The target was YqeK, a symmetrical bis(5'-nucleosyl)-tetraphosphatase from Deinococcus.

Target sequence: MGMDGAAWLAALQRDFPPSGTLAADVDALFAAHGREVTREHVPRVAHEALGLAQRFGVDPLAAQTAALLHDVGGIVSGARMPALCGGLGVPIVPEERQVPMLLHAKLSVVLARELYGVTDTGVLQAVRFHTTLHARPTPLDRVVFLADKLEWDQGGVPPTTPIC

Starting nanobody, numbered sequentially along the chain: QVQLQESGGGLVQAGDSLRLSCAASGRTSSIAGMGWFRQAPGKEREFVAGIGRLLGRTHYADFVKGRFTISRDNVKNTVYLQMNSLKPEDTAVYYCAAQEGFYSLSDENDYDYWGQGTQVTVSS

Folding the sequences together gives this model.
Amino acid sequence: MGMDGAAWLAALQRDFPPSGTLAADVDALFAAHGREVTREHVPRVAHEALGLAQRFGVDPLAAQTAALLHDVGGIVSGARMPALCGGLGVPIVPEERQVPMLLHAKLSVVLARELYGVTDTGVLQAVRFHTTLHARPTPLDRVVFLADKLEWDQGGVPPTTPIC
Amino acid sequence: QVQLQESGGGLVQAGDSLRLSCAASGRTSSIAGMGWFRQAPGKEREFVAGIGRLLGRTHYADFVKGRFTISRDNVKNTVYLQMNSLKPEDTAVYYCAAQEGFYSLSDENDYDYWGQGTQVTVSS
Repeated sequence: MGMDGAAWLAALQRDFPPSGTLAADVDALFAAHGREVTREHVPRVAHEALGLAQRFGVDPLAAQTAALLHDVGGIVSGARMPALCGGLGVPIVPEERQVPMLLHAKLSVVLARELYGVTDTGVLQAVRFHTTLHARPTPLDRVVFLADKLEWDQGGVPPTTPIC
Repeated sequence: QVQLQESGGGLVQAGDSLRLSCAASGRTSSIAGMGWFRQAPGKEREFVAGIGRLLGRTHYADFVKGRFTISRDNVKNTVYLQMNSLKPEDTAVYYCAAQEGFYSLSDENDYDYWGQGTQVTVSS
């Protein structure tokens, strides 16, 4: 039996309704799911993304939004990600079956669109491809990718956290 | 593959209401969202309304906010567009569309399947 994706999202909406303050919402979500390393990582990525966006002329709000949301799919354990994606109708490619943690990016896009109501195509794309760049990355994609990478390289405290 | 069948178009007078339906068939479990677009003669196709499959989050183009309501019947795999207070400028072919990815509901380039369209004509 696959996980019921609609029920999972409905429970998240019920238990963690968006407040209008995205940073606080994401913090509460990670805290409730015991994701303390990610909880500390994400605000640092948002800080890096803001600085990079200012430096490279990218919309700072879009960069901050994408950075805050890039790892929210990580509230799901890697072992449960494939079944949940199946229940949500999210396709899984062979590489993701071999390395299920890659699915966190797809789950993050689902949460960004469905739970947090993100409508900006560029933000959703940057969240989707934050761990690996696609062939034609936008400046926003590059900002979010680099911010994530820099946080891990500079002070992503234990290297035991997967590249997400 | 997904097939989409629109219905409910027709000729109405300004101020009238009309309800469009779009029934999805085929691999409907792969649908992440559905939307309505419209194209008036000589104009580019434009977004009207979209709805996410899982939580039913809706998004509307600014020009229709308050007059149109999108809704979904998950059992029937059918999406509706309730159009109230119709104006002559709402005259267009209305297209139903479905997307497999959880991308923007308003970007036509993120939609994978399209219906043949249904004509809505609003006379003054």

Nothing here was measured: the structures were predicted, and every statement about binding was inferred from them.

The first variant carried Ala32Arg in CDR1 of the nanobody, where alanine made a hydrogen bond through its backbone to Arg113 of the target. Predicted affinity was far higher. Arginine kept that bond, and its side chain formed another to the backbone of target Leu88, while the binder's Phe102 traded its packing on Arg113 for packing on Leu88. The long side chain probably helped by reaching an anchor point that was too distant for alanine. This variant became the incumbent, the best design so far and the parent of the next.

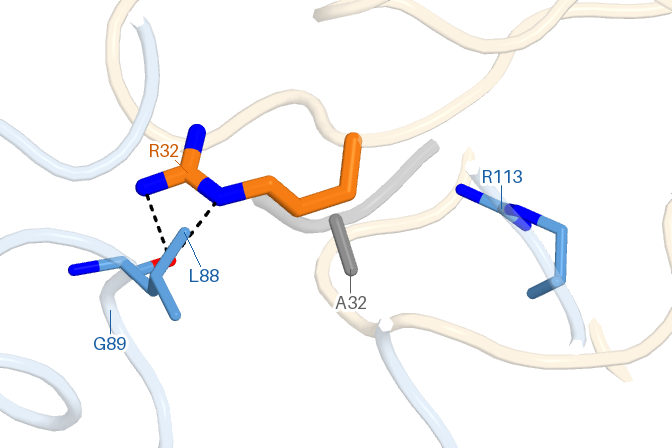
Ala32Arg beside target Leu88, Gly89 and Arg113, with the old side chain in gray, the new one in orange and the target's residues in blue. Here and below, any dashes link polar atoms that lie close in one sampled model; the text counts only contacts that most of the models share.

Leu55Val shortened a CDR2 residue that packed against Leu9, Gln13 and Glu114 of the target and made a backbone hydrogen bond to Glu114. The result was lower predicted affinity, and leucine was retained. Valine touched only Leu9 and Ala10 and had lost the hydrogen bond. Leucine's extra length seemed necessary to bridge the target helices that carry Leu9 and Glu114.

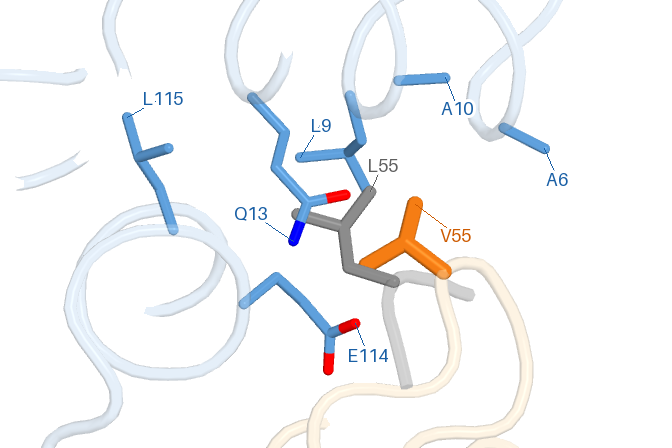
Leu55Val with target Ala6, Leu9, Ala10, Gln13, Glu114 and Leu115.

In CDR3, Leu105Asp placed a negative charge where leucine had packed against target Arg113. Predicted affinity was far lower, and the mutation was discarded. No reliable binding arrangement emerged for this variant. An aspartate near an arginine might suggest a salt bridge, but an arginine side chain also offers a surface for nonpolar packing. Leucine probably used that surface, which a short, strongly hydrated carboxylate would cover poorly.

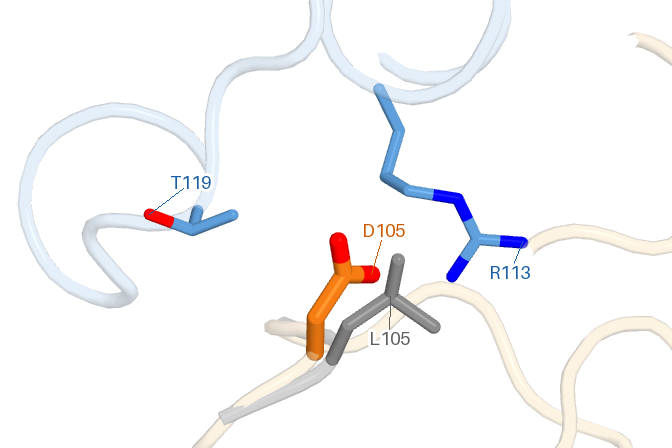
Leu105Asp, superimposed on the incumbent's pose, with target Arg113 and Thr119.

Tyr103Phe removed the hydroxyl from a CDR3 residue whose backbone was hydrogen-bonded to target Arg113. Predicted affinity was essentially unchanged, so the incumbent kept its tyrosine. Phenylalanine made the same bond. Because the interaction belonged to the main chain, the hydroxyl apparently contributed little.

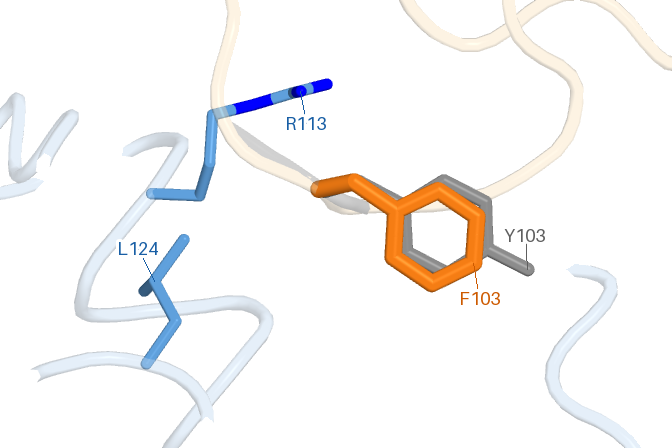
Tyr103Phe with target Arg113 and Leu124.

Ser106Ile, also in CDR3, replaced a small polar residue that only grazed Thr119 in a target loop. This variant had far higher predicted affinity and took over as the incumbent. Isoleucine packed against Thr119, and contacts appeared elsewhere too: binder Leu55 with target Ala10, binder His59 with target Gly117, and binder Phe102 with target Arg113 once again. Threonine has a methyl group that suits a nonpolar neighbor, and filling the space beside it may have helped the whole nanobody settle against the target.

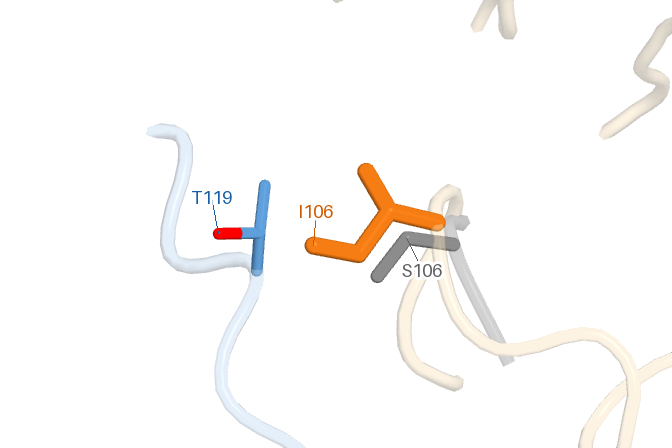
Ser106Ile with target Thr119.

Ile106Phe then substituted an aromatic ring for the branched side chain resting on target Thr119. Predicted affinity was far lower, and isoleucine stayed. Phenylalanine still packed on Thr119, but the binder's Leu55 lost contact with target Ala10, and its Phe102 with target Arg113. These small changes did not fully explain so large a drop, though the bulky, rigid ring may have fitted the site badly.

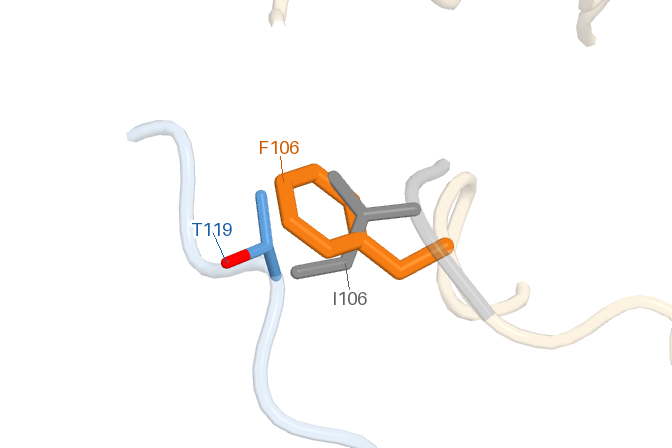
Ile106Phe with target Thr119.

The next variant combined Gly33Pro/Arg57Lys/Ile106Tyr. In CDR1, Gly33 lay at the edge of contact with target Arg113. In CDR2, Arg57 hydrogen-bonded to the backbone of target Leu115 and packed on Gly117, while in CDR3 Ile106 packed on target Thr119. Together the mutations gave far lower predicted affinity, and none was kept. The complex could not be modelled with confidence. Proline restricts the backbone, lysine has fewer hydrogen-bond donors than arginine, and tyrosine resembles the phenylalanine that had just fared poorly at position 106. Any of these could have contributed, and their effects could not be separated.

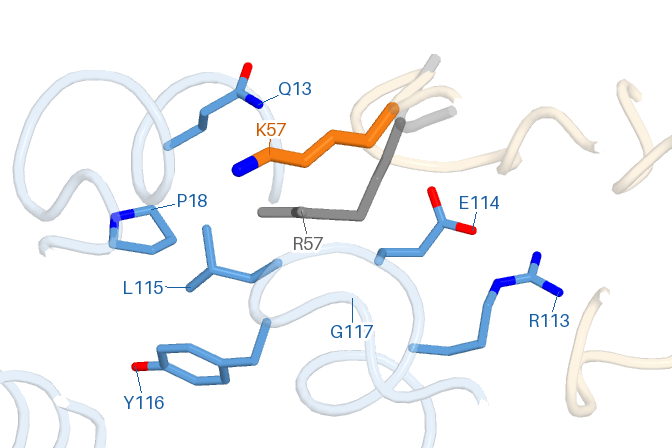
Arg57Lys, superimposed on the incumbent's pose, with target Gln13, Pro18, Arg113, Glu114, Leu115, Tyr116 and Gly117.

Ile106Val trimmed one carbon from the side chain that lay against target Thr119. Predicted affinity stayed about the same, and the incumbent stood. Valine still packed on Thr119, although binder Phe102 lost its contact with target Arg113, evidently at little cost. Taken with serine and phenylalanine, this suggested that position 106 suited a compact, nonpolar side chain branched at the beta carbon, as both isoleucine and valine are.

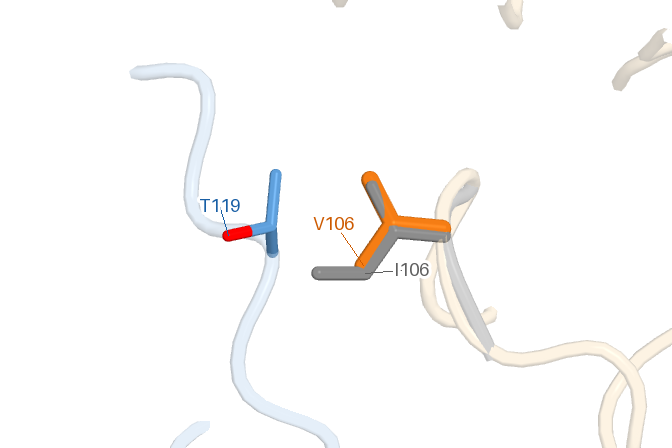
Ile106Val with target Thr119.

Ser29Asp added a negative charge to CDR1, at a residue with no consistent contact with the target. There was no appreciable change in predicted affinity, and serine was retained. Aspartate likewise found no steady partner, so the charge probably lay too far from the target to matter.

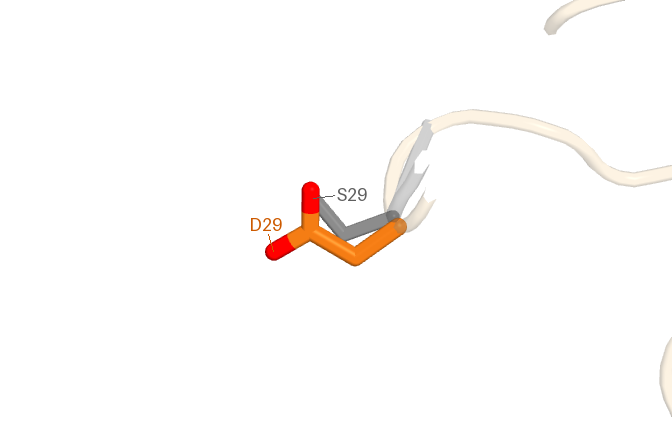
Ser29Asp, with no target residue near enough to be drawn.

Phe102Met put a flexible chain in place of the CDR3 ring that packed against target Val90, Val110, Arg113 and Glu114. The variant's predicted affinity was lower, and it was set aside. Methionine kept the contacts with Val110, Arg113 and Glu114 but touched Val109 instead of Val90, while binder Leu54 gained a contact with target Glu114. A broad, flat ring probably filled the space between the Val90 loop and the Val110 helix better than a narrow chain, which also loses more freedom on binding.

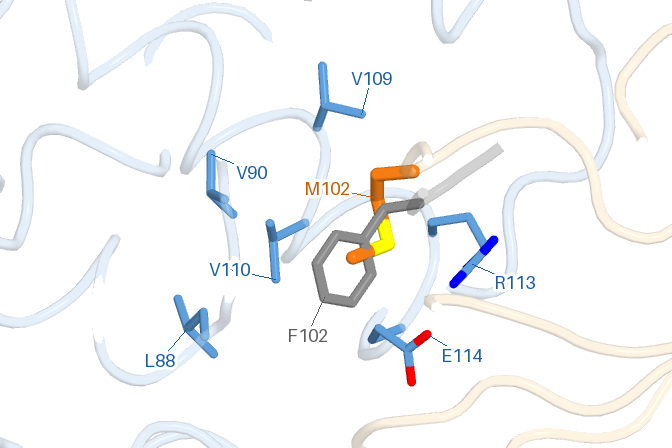
Phe102Met with target Leu88, Val90, Val109, Val110, Arg113 and Glu114.

Leu55Arg introduced a long, positively charged side chain where leucine now packed on target Leu9, Ala10, Gln13 and Glu114, with its backbone bonded to Glu114. Predicted affinity was far lower, so leucine again remained. The prediction yielded no dependable placement of the nanobody. Despite the nearby glutamate, the site probably required snug nonpolar packing, for which valine had been too short and arginine was too long and polar.

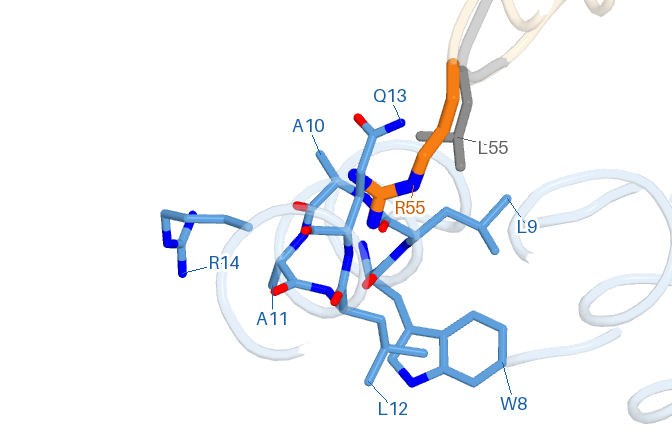
Leu55Arg, superimposed on the incumbent's pose, with target Trp8, Leu9, Ala10, Ala11, Leu12, Gln13 and Arg14.

Phe102Tyr added a hydroxyl to the ring that sat among target Val90, Val110, Arg113 and Glu114. Predicted affinity was comparable to the incumbent's, and phenylalanine was kept. Tyrosine packed on Leu88, Val90, Val110 and Glu114 and hydrogen-bonded to the backbone of Leu88. It no longer packed on Arg113, and binder Leu55 lost its contact with target Ala10. The new bond may merely have offset these losses and the cost of stripping water from the hydroxyl. The ring, which methionine lacked, appeared to be the important feature.

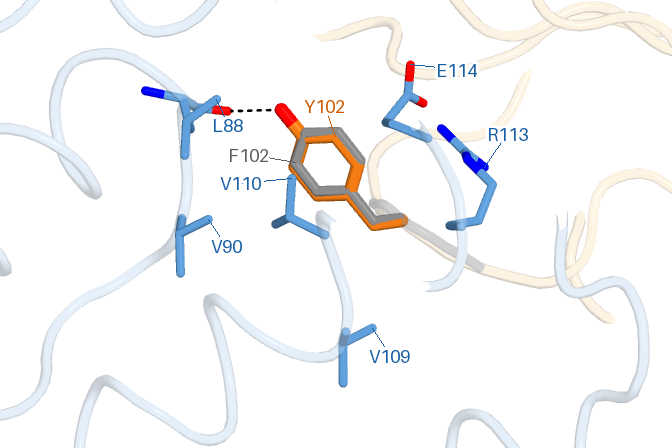
Phe102Tyr with target Leu88, Val90, Val109, Val110, Arg113 and Glu114.

Leu54Phe enlarged a CDR2 residue that, in the incumbent, packed only on target Leu9. Predicted affinity was higher, making this variant the new incumbent. Phenylalanine packed on target Ala6, Leu9, Leu88 and Glu114 and made a backbone hydrogen bond to Glu114. Next to it, binder Leu55 exchanged its contact with target Ala10 for one with Leu115. The ring probably covered a largely nonpolar patch, formed where several helices meet, that leucine had only partly occupied.

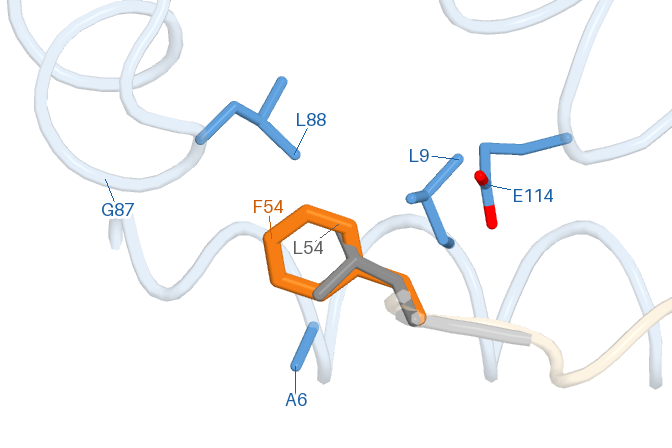
Leu54Phe with target Ala6, Leu9, Gly87, Leu88 and Glu114.

Leu105Trp brought the largest aromatic side chain to the CDR3 position that packed on target Arg113. It gave far lower predicted affinity and was not carried forward. No convincing model of the complex was obtained. Tryptophan can stack well on arginine, but here it may have lacked room. With aspartate also poorly tolerated, the position seemed to need both the moderate size and the nonpolar character of leucine.

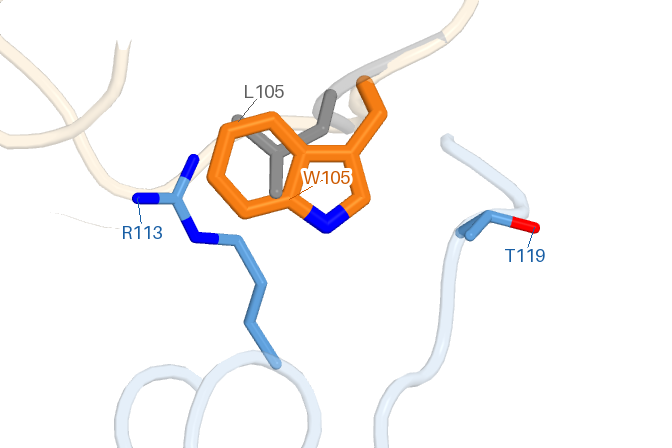
Leu105Trp with target Arg113 and Thr119.

Phe54Tyr added a hydroxyl to the CDR2 ring that contacted target Ala6, Leu9, Leu88 and Glu114. Predicted affinity hardly moved, and the incumbent was unchanged. Tyrosine preserved all of that packing and the backbone bond to Glu114, and added a hydrogen bond to the backbone of Leu88. As at position 102, the extra bond brought no evident gain, perhaps because it only replaced bonds to water.

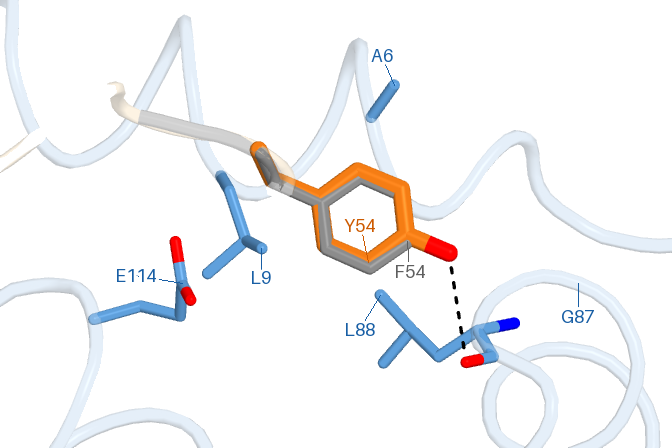
Phe54Tyr with target Ala6, Leu9, Gly87, Leu88 and Glu114.

Arg53Tyr/Thr58Ala/Asp110Tyr changed two residues in CDR2 and one in CDR3. Arg53 only brushed target Arg113 and Glu114, Thr58 had no persistent target contact, and Asp110 hydrogen-bonded to target Thr121. The combination had higher predicted affinity and became the incumbent. Tyr53 made a backbone hydrogen bond to Glu114, Ala58 remained out of steady contact, and Tyr110 packed on Thr121 in place of the former hydrogen bond. Binder Arg57 lost its packing on target Gly117. A better-placed CDR2 backbone or the added packing on Thr121 could have been responsible, but no mutation was tested alone, so none could be given the credit.

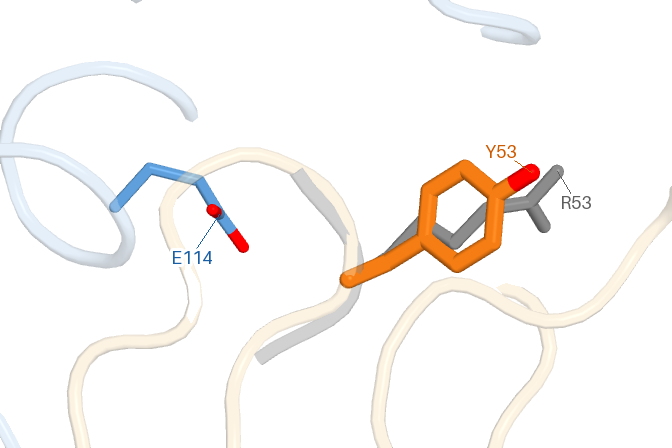
Arg53Tyr with target Glu114.

This was the best design overall. It carried Ala32Arg/Arg53Tyr/Leu54Phe/Thr58Ala/Ser106Ile/Asp110Tyr, its interface was modelled with confidence, and its predicted affinity was far higher than that of the starting nanobody.

Final sequence: QVQLQESGGGLVQAGDSLRLSCAASGRTSSIRGMGWFRQAPGKEREFVAGIGYFLGRAHYADFVKGRFTISRDNVKNTVYLQMNSLKPEDTAVYYCAAQEGFYSLIDENYYDYWGQGTQVTVSS

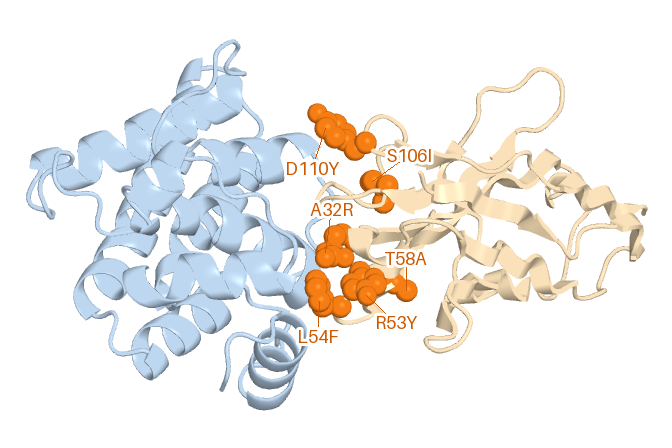
The final complex, with the target in pale blue, the binder in pale orange and the side chains that differ from the start as orange spheres.

The predictions favored a binder anchored on the target helix bearing Arg113 and Glu114. Target Arg113 made hydrogen bonds with binder Gln99 and the backbones of residues 32 and 103. Target Glu114 bonded to the backbones of binder residues 53 to 55, and the target backbone at Glu114 and Leu115 bonded to binder Arg57. Nearby, binder His59, Ser104, Asp107 and Tyr110 engaged the target stretch from Gly117 to Thr121.

Around this core, the preferred side chains were arginine at binder position 32, reaching the backbone of target Leu88, and aromatic rings at 54 and 102, the first against target Ala6, Leu9 and Leu88 and the second against Val90 and Val110. Leucine was favored at 55, between target Leu9 and Glu114, and at 105, against target Arg113. Position 106 did best with isoleucine or valine on target Thr119. The predictions argued against valine or arginine at 55, methionine at 102, aspartate or tryptophan at 105, and a return to serine or a bulky ring at 106. Hydroxyls on the rings at 54, 102 and 103 made little difference, and at the nonpolar sites a good fit in size and shape appeared to matter more than an added hydrogen bond or a complementary charge.